Engineer: The target is a bacterial pyrroline-5-carboxylate reductase dimerization domain-containing protein.

Target sequence: SYDDATLLKDADYVFLGTKPHDFETVAKRIRPYIQDNNRFISIMAGLPIDYIKQQLEVNQPVARIMPNTNAQVGHSVTGISFSNNFGPTAKQEVIDLVNAFGSVIEVDESHLHQVTAITGSGPAFLYHVFEQYVKAGTNLGLEKRQVEESIRNLIIGTSKMIERSDLSMEQ

Starting minibinder: DEDDEPVLLVIKRNKDDDGDDDDDDDSITATLVTWDKDGNKTATTYTASQALDLLDDDDGDEVARLLAALVLYVINN

Co-folded model of the target and the binder:
Amino acid sequence: SYDDATLLKDADYVFLGTKPHDFETVAKRIRPYIQDNNRFISIMAGLPIDYIKQQLEVNQPVARIMPNTNAQVGHSVTGISFSNNFGPTAKQEVIDLVNAFGSVIEVDESHLHQVTAITGSGPAFLYHVFEQYVKAGTNLGLEKRQVEESIRNLIIGTSKMIERSDLSMEQ
Amino acid sequence: DEDDEPVLLVIKRNKDDDGDDDDDDDSITATLVTWDKDGNKTATTYTASQALDLLDDDDGDEVARLLAALVLYVINN
Repeated sequence: SYDDATLLKDADYVFLGTKPHDFETVAKRIRPYIQDNNRFISIMAGLPIDYIKQQLEVNQPVARIMPNTNAQVGHSVTGISFSNNFGPTAKQEVIDLVNAFGSVIEVDESHLHQVTAITGSGPAFLYHVFEQYVKAGTNLGLEKRQVEESIRNLIIGTSKMIERSDLSMEQ
Repeated sequence: DEDDEPVLLVIKRNKDDDGDDDDDDDSITATLVTWDKDGNKTATTYTASQALDLLDDDDGDEVARLLAALVLYVINN
């Protein structure tokens, strides 16, 4: 059995993955056991760094990360914001860890919402575009399974061409 | 949008052990903690190698992949 004192003792990073609604309860539970060397990383939507510090009653470093659903395949586009007391070595460690499941966009916290809106909605918008391409193919009389396979390969090929290009996607 | 239980993930480096050799990967543990609606706590501790098995993924920087695997687990549950 792990009590909260044993859990947080010597912990380098504490990731906060509660629903925003549940965070106050969890903060109350762990607050007495927080150590000076703990650093907090939140994946909770909508809770600012200052609010997290207030609820935990800490001055320790806090970061927010907002991955998207493509993390499941190692290609998240993750927005990250750090409190100003997040030291450069620890900041780089967090960036390296997030890079393991995708790419990172570091932004000031005031812009994290806008980045999240683009990266979080992006996959759904692209699926909708792909769906319209499949419908166009079947409307032309092509067999649906064949069209889906062709569109899948088109997407893969196009993404690889973008990776090779230094040009803007506006072209 | 489910009634998912609150989740914490706690990463520790065991640098206070006398293992100052070349065993950095074995000195890192991650503990996944959940609480049910009645407040009962469940905690599971993984070594780096155990956490990498969760990803079913290839090699690379094992420390970064350990944390990524566990962050992905938290995100998906």

Analyst: All structures and binding effects here come from computation, not measurement.

Engineer: The first variant is P6→A, K41→R, L72→D and V74→I. Binder P6 rests on target T18, D22 and V26, while K41 bonds to target Y2 and D4. Does it match, exceed or fall short of the start?

Analyst: It is predicted to match it, so the start remains the baseline. Arginine preserves the backbone hydrogen bond to Y2 and the salt bridge to D4. A6 reaches only T18, while I74 picks up target L97, so losses and gains may cancel.

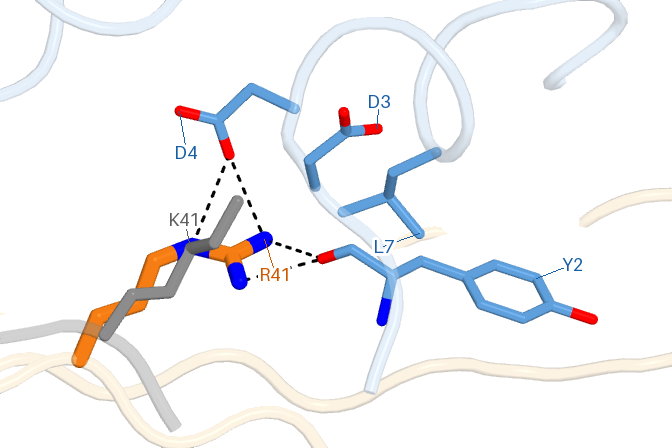
K41→R near target Y2, D3, D4 and L7, with the old side chain gray, the new one orange and target residues blue. These views use one predicted model apiece and draw its polar contacts as dashes; a bond that most other predictions lack is treated as absent in the text.

Engineer: Binder K12 hydrogen-bonds to the backbone of target T6, L7 and K9, and W35 lies against target V26, R29 and I30. Do K12→I and W35→R strengthen or weaken binding?

Analyst: They are predicted to weaken it greatly, and no reliable binding arrangement emerges. Isoleucine cannot make lysine's side-chain hydrogen bonds, and arginine would bring positive charge toward R29. Either could be responsible.

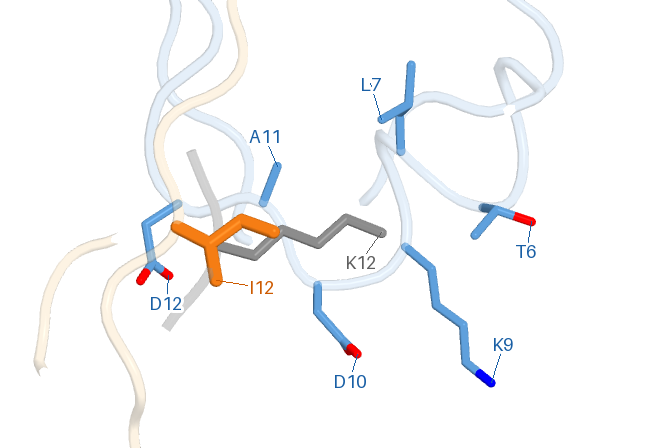
K12→I beside target T6, L7 and K9 through D12.

Engineer: How would W35→Y alone, at that same patch, change engagement?

Analyst: Predicted engagement is about unchanged, so the baseline stays. Tyrosine keeps V26 and R29, loses I30 and hydrogen-bonds to target D4. A smaller aromatic ring seems sufficient.

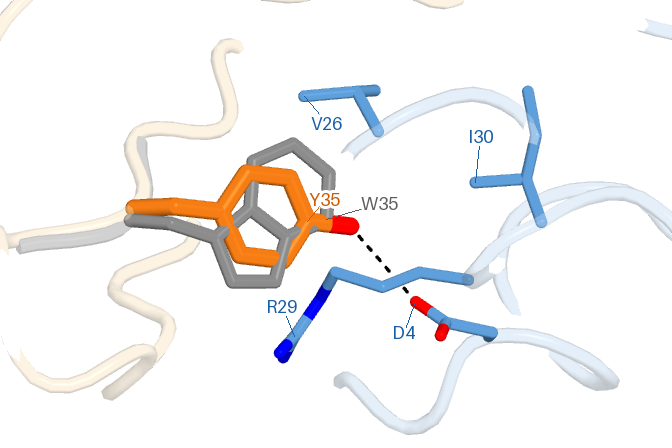
W35→Y with target D4, V26, R29 and I30.

Engineer: Take P6→Y, V7→S, V33→M and L72→M. Binder P6 touches target T18, D22 and V26, V7 pairs backbones with target G17 and T18, and V33 meets target L7. Is affinity gained or lost?

Analyst: Predicted affinity is lost. Y6 contacts target D22, T25 and V26, M33 keeps L7, and M72 reaches target A71 and Q72, but S7 only grazes its partners. Serine favors strands less than valine does, so weakened pairing is a plausible cause, though not an isolated one.

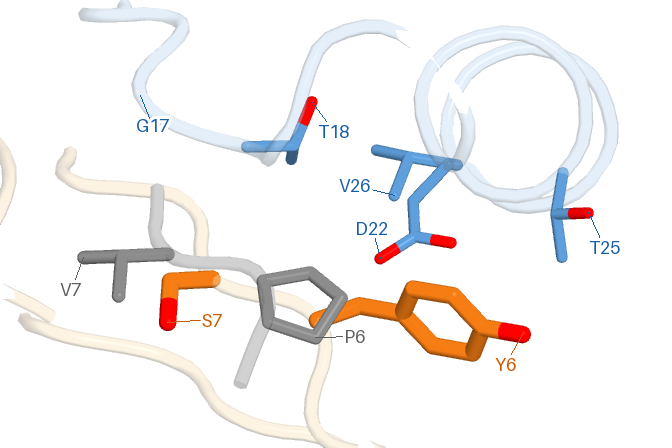
P6→Y and V7→S near target G17, T18, D22, T25 and V26.

Engineer: Consider L8→Y, K12→I, T31→S and N76→L. Binder L8 sits against target L16, V26 and I30, K12 makes those backbone bonds, and T31 touches target L7. How does this compare with the baseline?

Analyst: It falls short in the prediction, with no dependable placement on the target. Both variants carrying K12→I share that problem, which casts suspicion on it, though tyrosine might also crowd position 8.

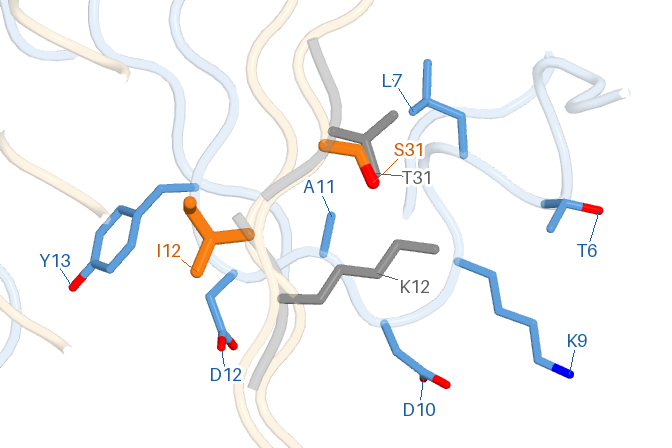
K12→I and T31→S, overlaid on the earlier design's pose, near target T6, L7 and K9 through Y13.

Engineer: Now K41→M and A69→K. Binder K41 bonds to target Y2 and D4, while A69 has no steady partner. Stronger or weaker?

Analyst: Predicted binding is stronger, and this becomes the baseline. M41 lies against target V26 and R29, and binder V7 gains packing as P6 loses its contacts. K69 finds no steady partner. An uncharged, flexible side chain may suit that patch, but the two mutations cannot be separated.

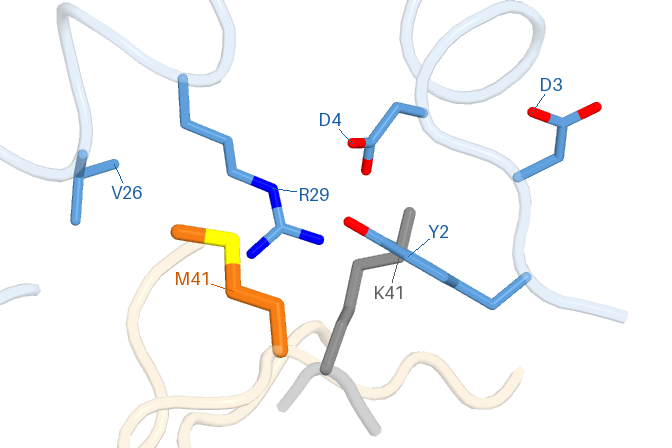
K41→M with target Y2, D3, D4, V26 and R29.

Engineer: What do E5→F, K15→N, L70→A and N77→R do to engagement? Binder E5 forms a salt bridge with target K19, and L70 contacts target I43. K15 and N77 only brush the target.

Analyst: They weaken it in the model. F5 and N15 have no lasting contacts, A70 meets target L97, and R77 pairs with target D96. Losing the K19 bridge and leucine's bulk probably outweighs that new pair.

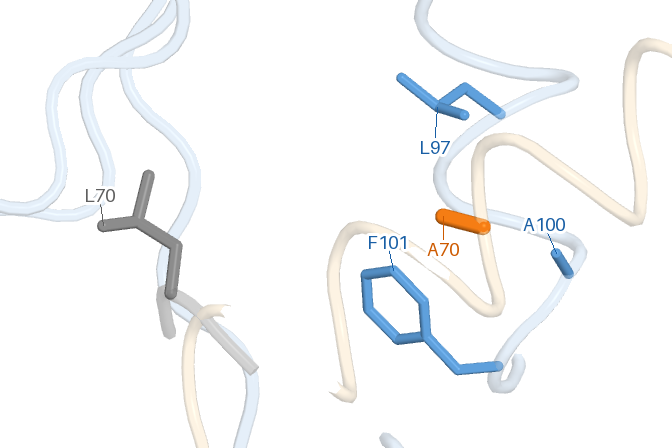
L70→A, with the old binder overlaid on the new pose, near target L97, A100 and F101.

Engineer: Binder D1 has no regular contact with the target. Does D1→E gain or lose affinity?

Analyst: Neither is predicted, and D1 stays. Glutamate keeps the charge and likewise finds no partner.

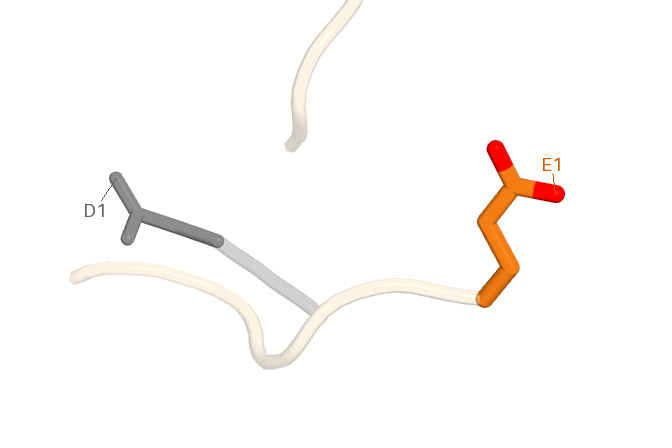
D1→E, with the old binder overlaid on the new pose and no target residue close enough to draw.

Engineer: Next are V7→A, W35→Y, L67→F and Y73→Q. Binder V7 pairs with target G17 and T18, and W35 now touches target D22, T25 and V26. L67 contacts target F15, L97 and F101, while Y73 has no stable partner. Does this exceed the baseline?

Analyst: It is predicted to, and all four carry forward. The binder shifts position. A7 keeps the G17 backbone bond, and Y35 contacts target D4, V26 and R29. F67 meets target F15, G17 and I43, while Q73 bonds to the backbone of target D96 and rests on L97 and A100. Better seating of the binder's helix may explain the gain, but no single mutation can be credited.

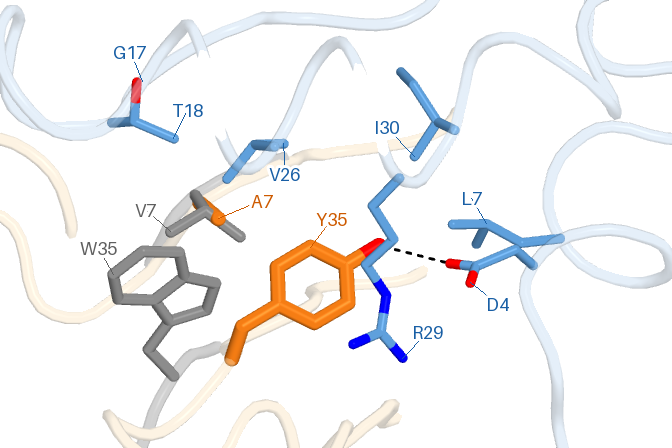
V7→A and W35→Y near target D4, L7, G17, T18, V26, R29 and I30.

Engineer: Binder V63 nestles against target G17 and I43. Does V63→T strengthen or weaken binding?

Analyst: Predicted binding stays about the same, so valine remains. Threonine keeps both contacts, probably because its branched shape is so similar.

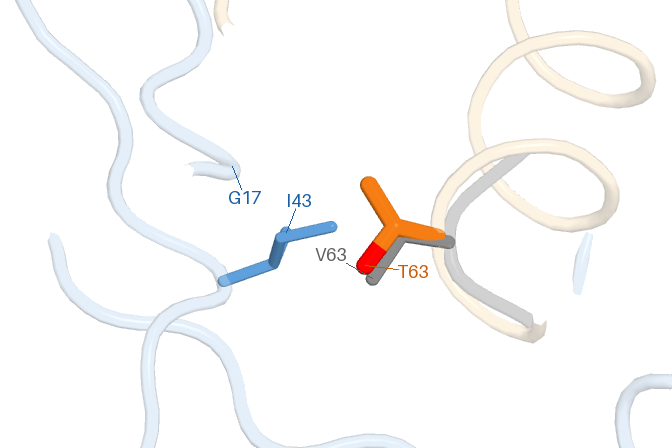
V63→T against target G17 and I43.

Engineer: Binder E2 makes no persistent contact. How would E2→Q change engagement?

Analyst: Computed engagement hardly moves, and E2 stays. Glutamine is also unpartnered, so this charge appears to matter little.

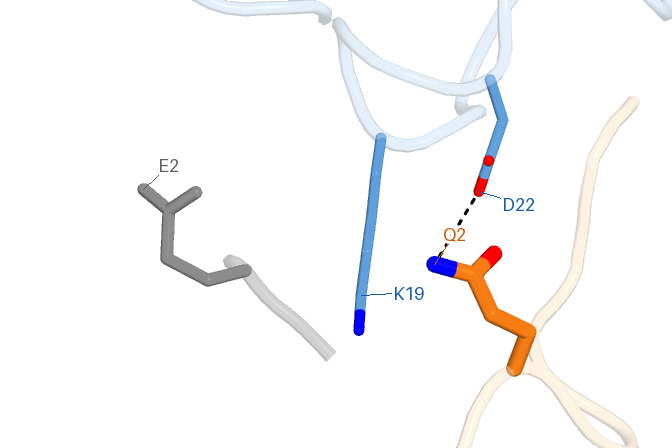
E2→Q, with the old binder overlaid on the new pose, near target K19 and D22.

Engineer: What about affinity with D4→G and V10→I? Binder D4 has no steady partner, and V10 touches target L7, A11 and V14.

Analyst: Predicted affinity is about unchanged, and neither is kept. G4 remains unengaged, while I10 contacts target L7 and L8. The site seems to tolerate one extra carbon.

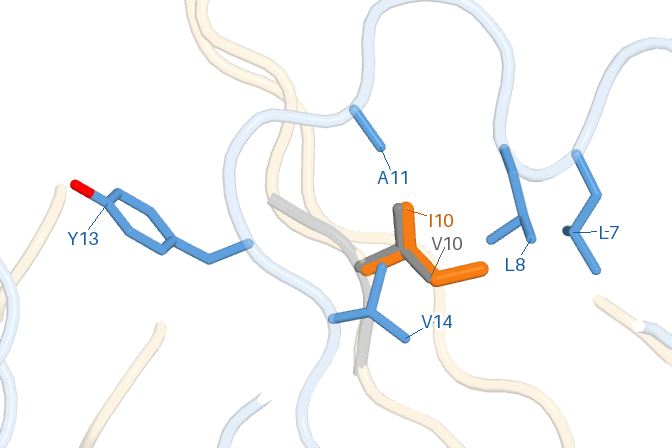
V10→I among target L7, L8, A11, Y13 and V14.

Engineer: Binder T31 contacts target Y2 and L7. Where does T31→I stand against the baseline?

Analyst: It exceeds it in the prediction and becomes the baseline. I31 touches only L7, while binder L8 gains target I30 and binder V10 trades target V14 for target L8. Replacing a hydroxyl with hydrocarbon likely suits the neighboring leucine while preserving a strand-friendly branched shape.

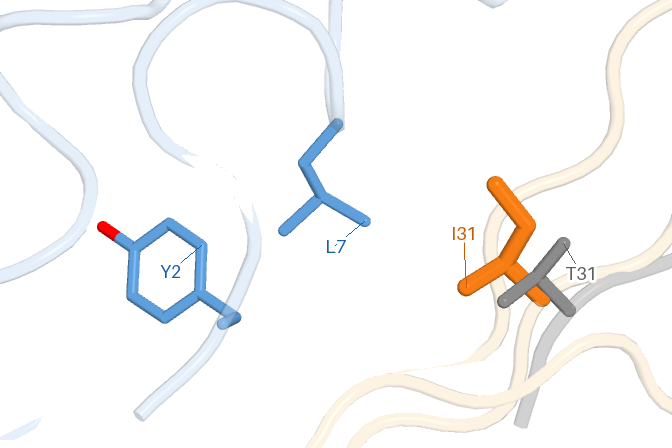
T31→I beside target Y2 and L7.

Engineer: Binder L8 lies against target L16 and I30. Is binding stronger or weaker with L8→I?

Analyst: Neither, by prediction, so leucine stays. Isoleucine keeps I30 and exchanges L16 for target V26, apparently an even hydrophobic trade.

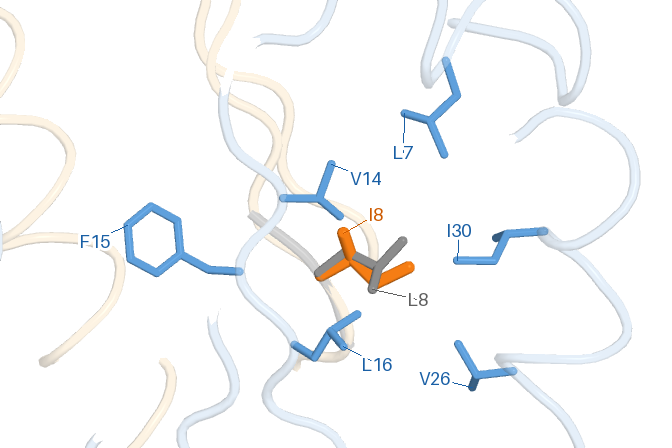
L8→I among target L7, V14, F15, L16, V26 and I30.

Engineer: How would V10→F and N76→T change engagement? Binder V10 touches target L7 and L8, and N76 has no consistent contact.

Analyst: They weaken modelled engagement sharply. F10 adds target A11 and V14, but binder K12 loses its bonds to the backbone of target L7 and K9. T76 remains unpartnered. The large ring may displace the lysine, although its effect is not isolated.

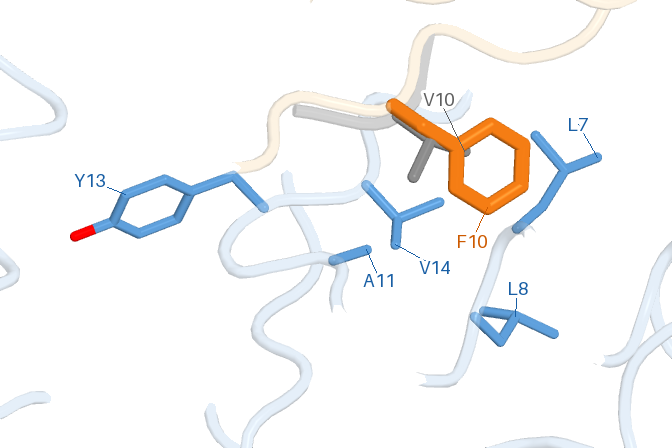
V10→F among target L7, L8, A11, Y13 and V14.

Engineer: Which design is best overall?

Analyst: The one carrying V7→A, T31→I, W35→Y, K41→M, L67→F, A69→K and Y73→Q. Its predicted binding is far better than the start's, with a confidently modelled interface.

Final sequence: DEDDEPALLVIKRNKDDDGDDDDDDDSITAILVTYDKDGNMTATTYTASQALDLLDDDDGDEVARLFAKLVLQVINN

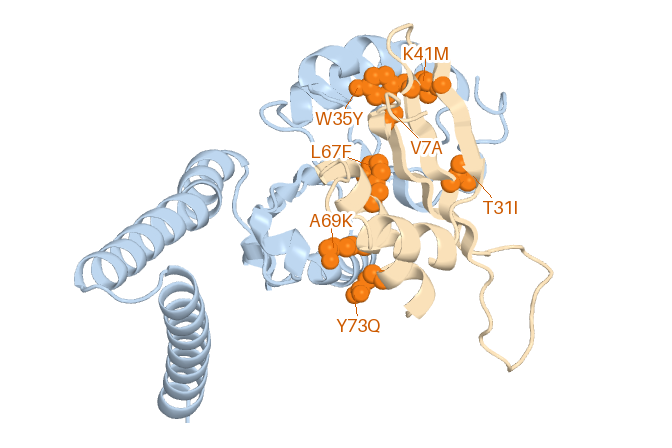
The final complex, with the target pale blue, the binder pale orange and side chains that differ from the start as orange spheres.

Engineer: What does this target want from a binder?

Analyst: The predictions favor a strand that pairs through binder positions 7, 9 and 11 with target G17, F15, Y13 and D12. They favor medium aliphatic side chains at 8 and 10, lysine at 12 bonding to the target's backbone, and isoleucine at 31 against target L7.

The best design also has E5 paired with target K19, an aromatic at 35, and M41 by target V26 and R29. Its helix sets V63, L66, F67, L70 and V74 against the hydrophobic surface of target F15, I43, L97 and F101, with K69 and Q73 adding backbone hydrogen bonds.

Changes at binder positions 1, 2 and 4 make little predicted difference. The predictions argue against losing K12, a large ring at 10, serine at 7, arginine at 35, or shrinking L70 while dropping E5, though each warning comes from mutations made in combination.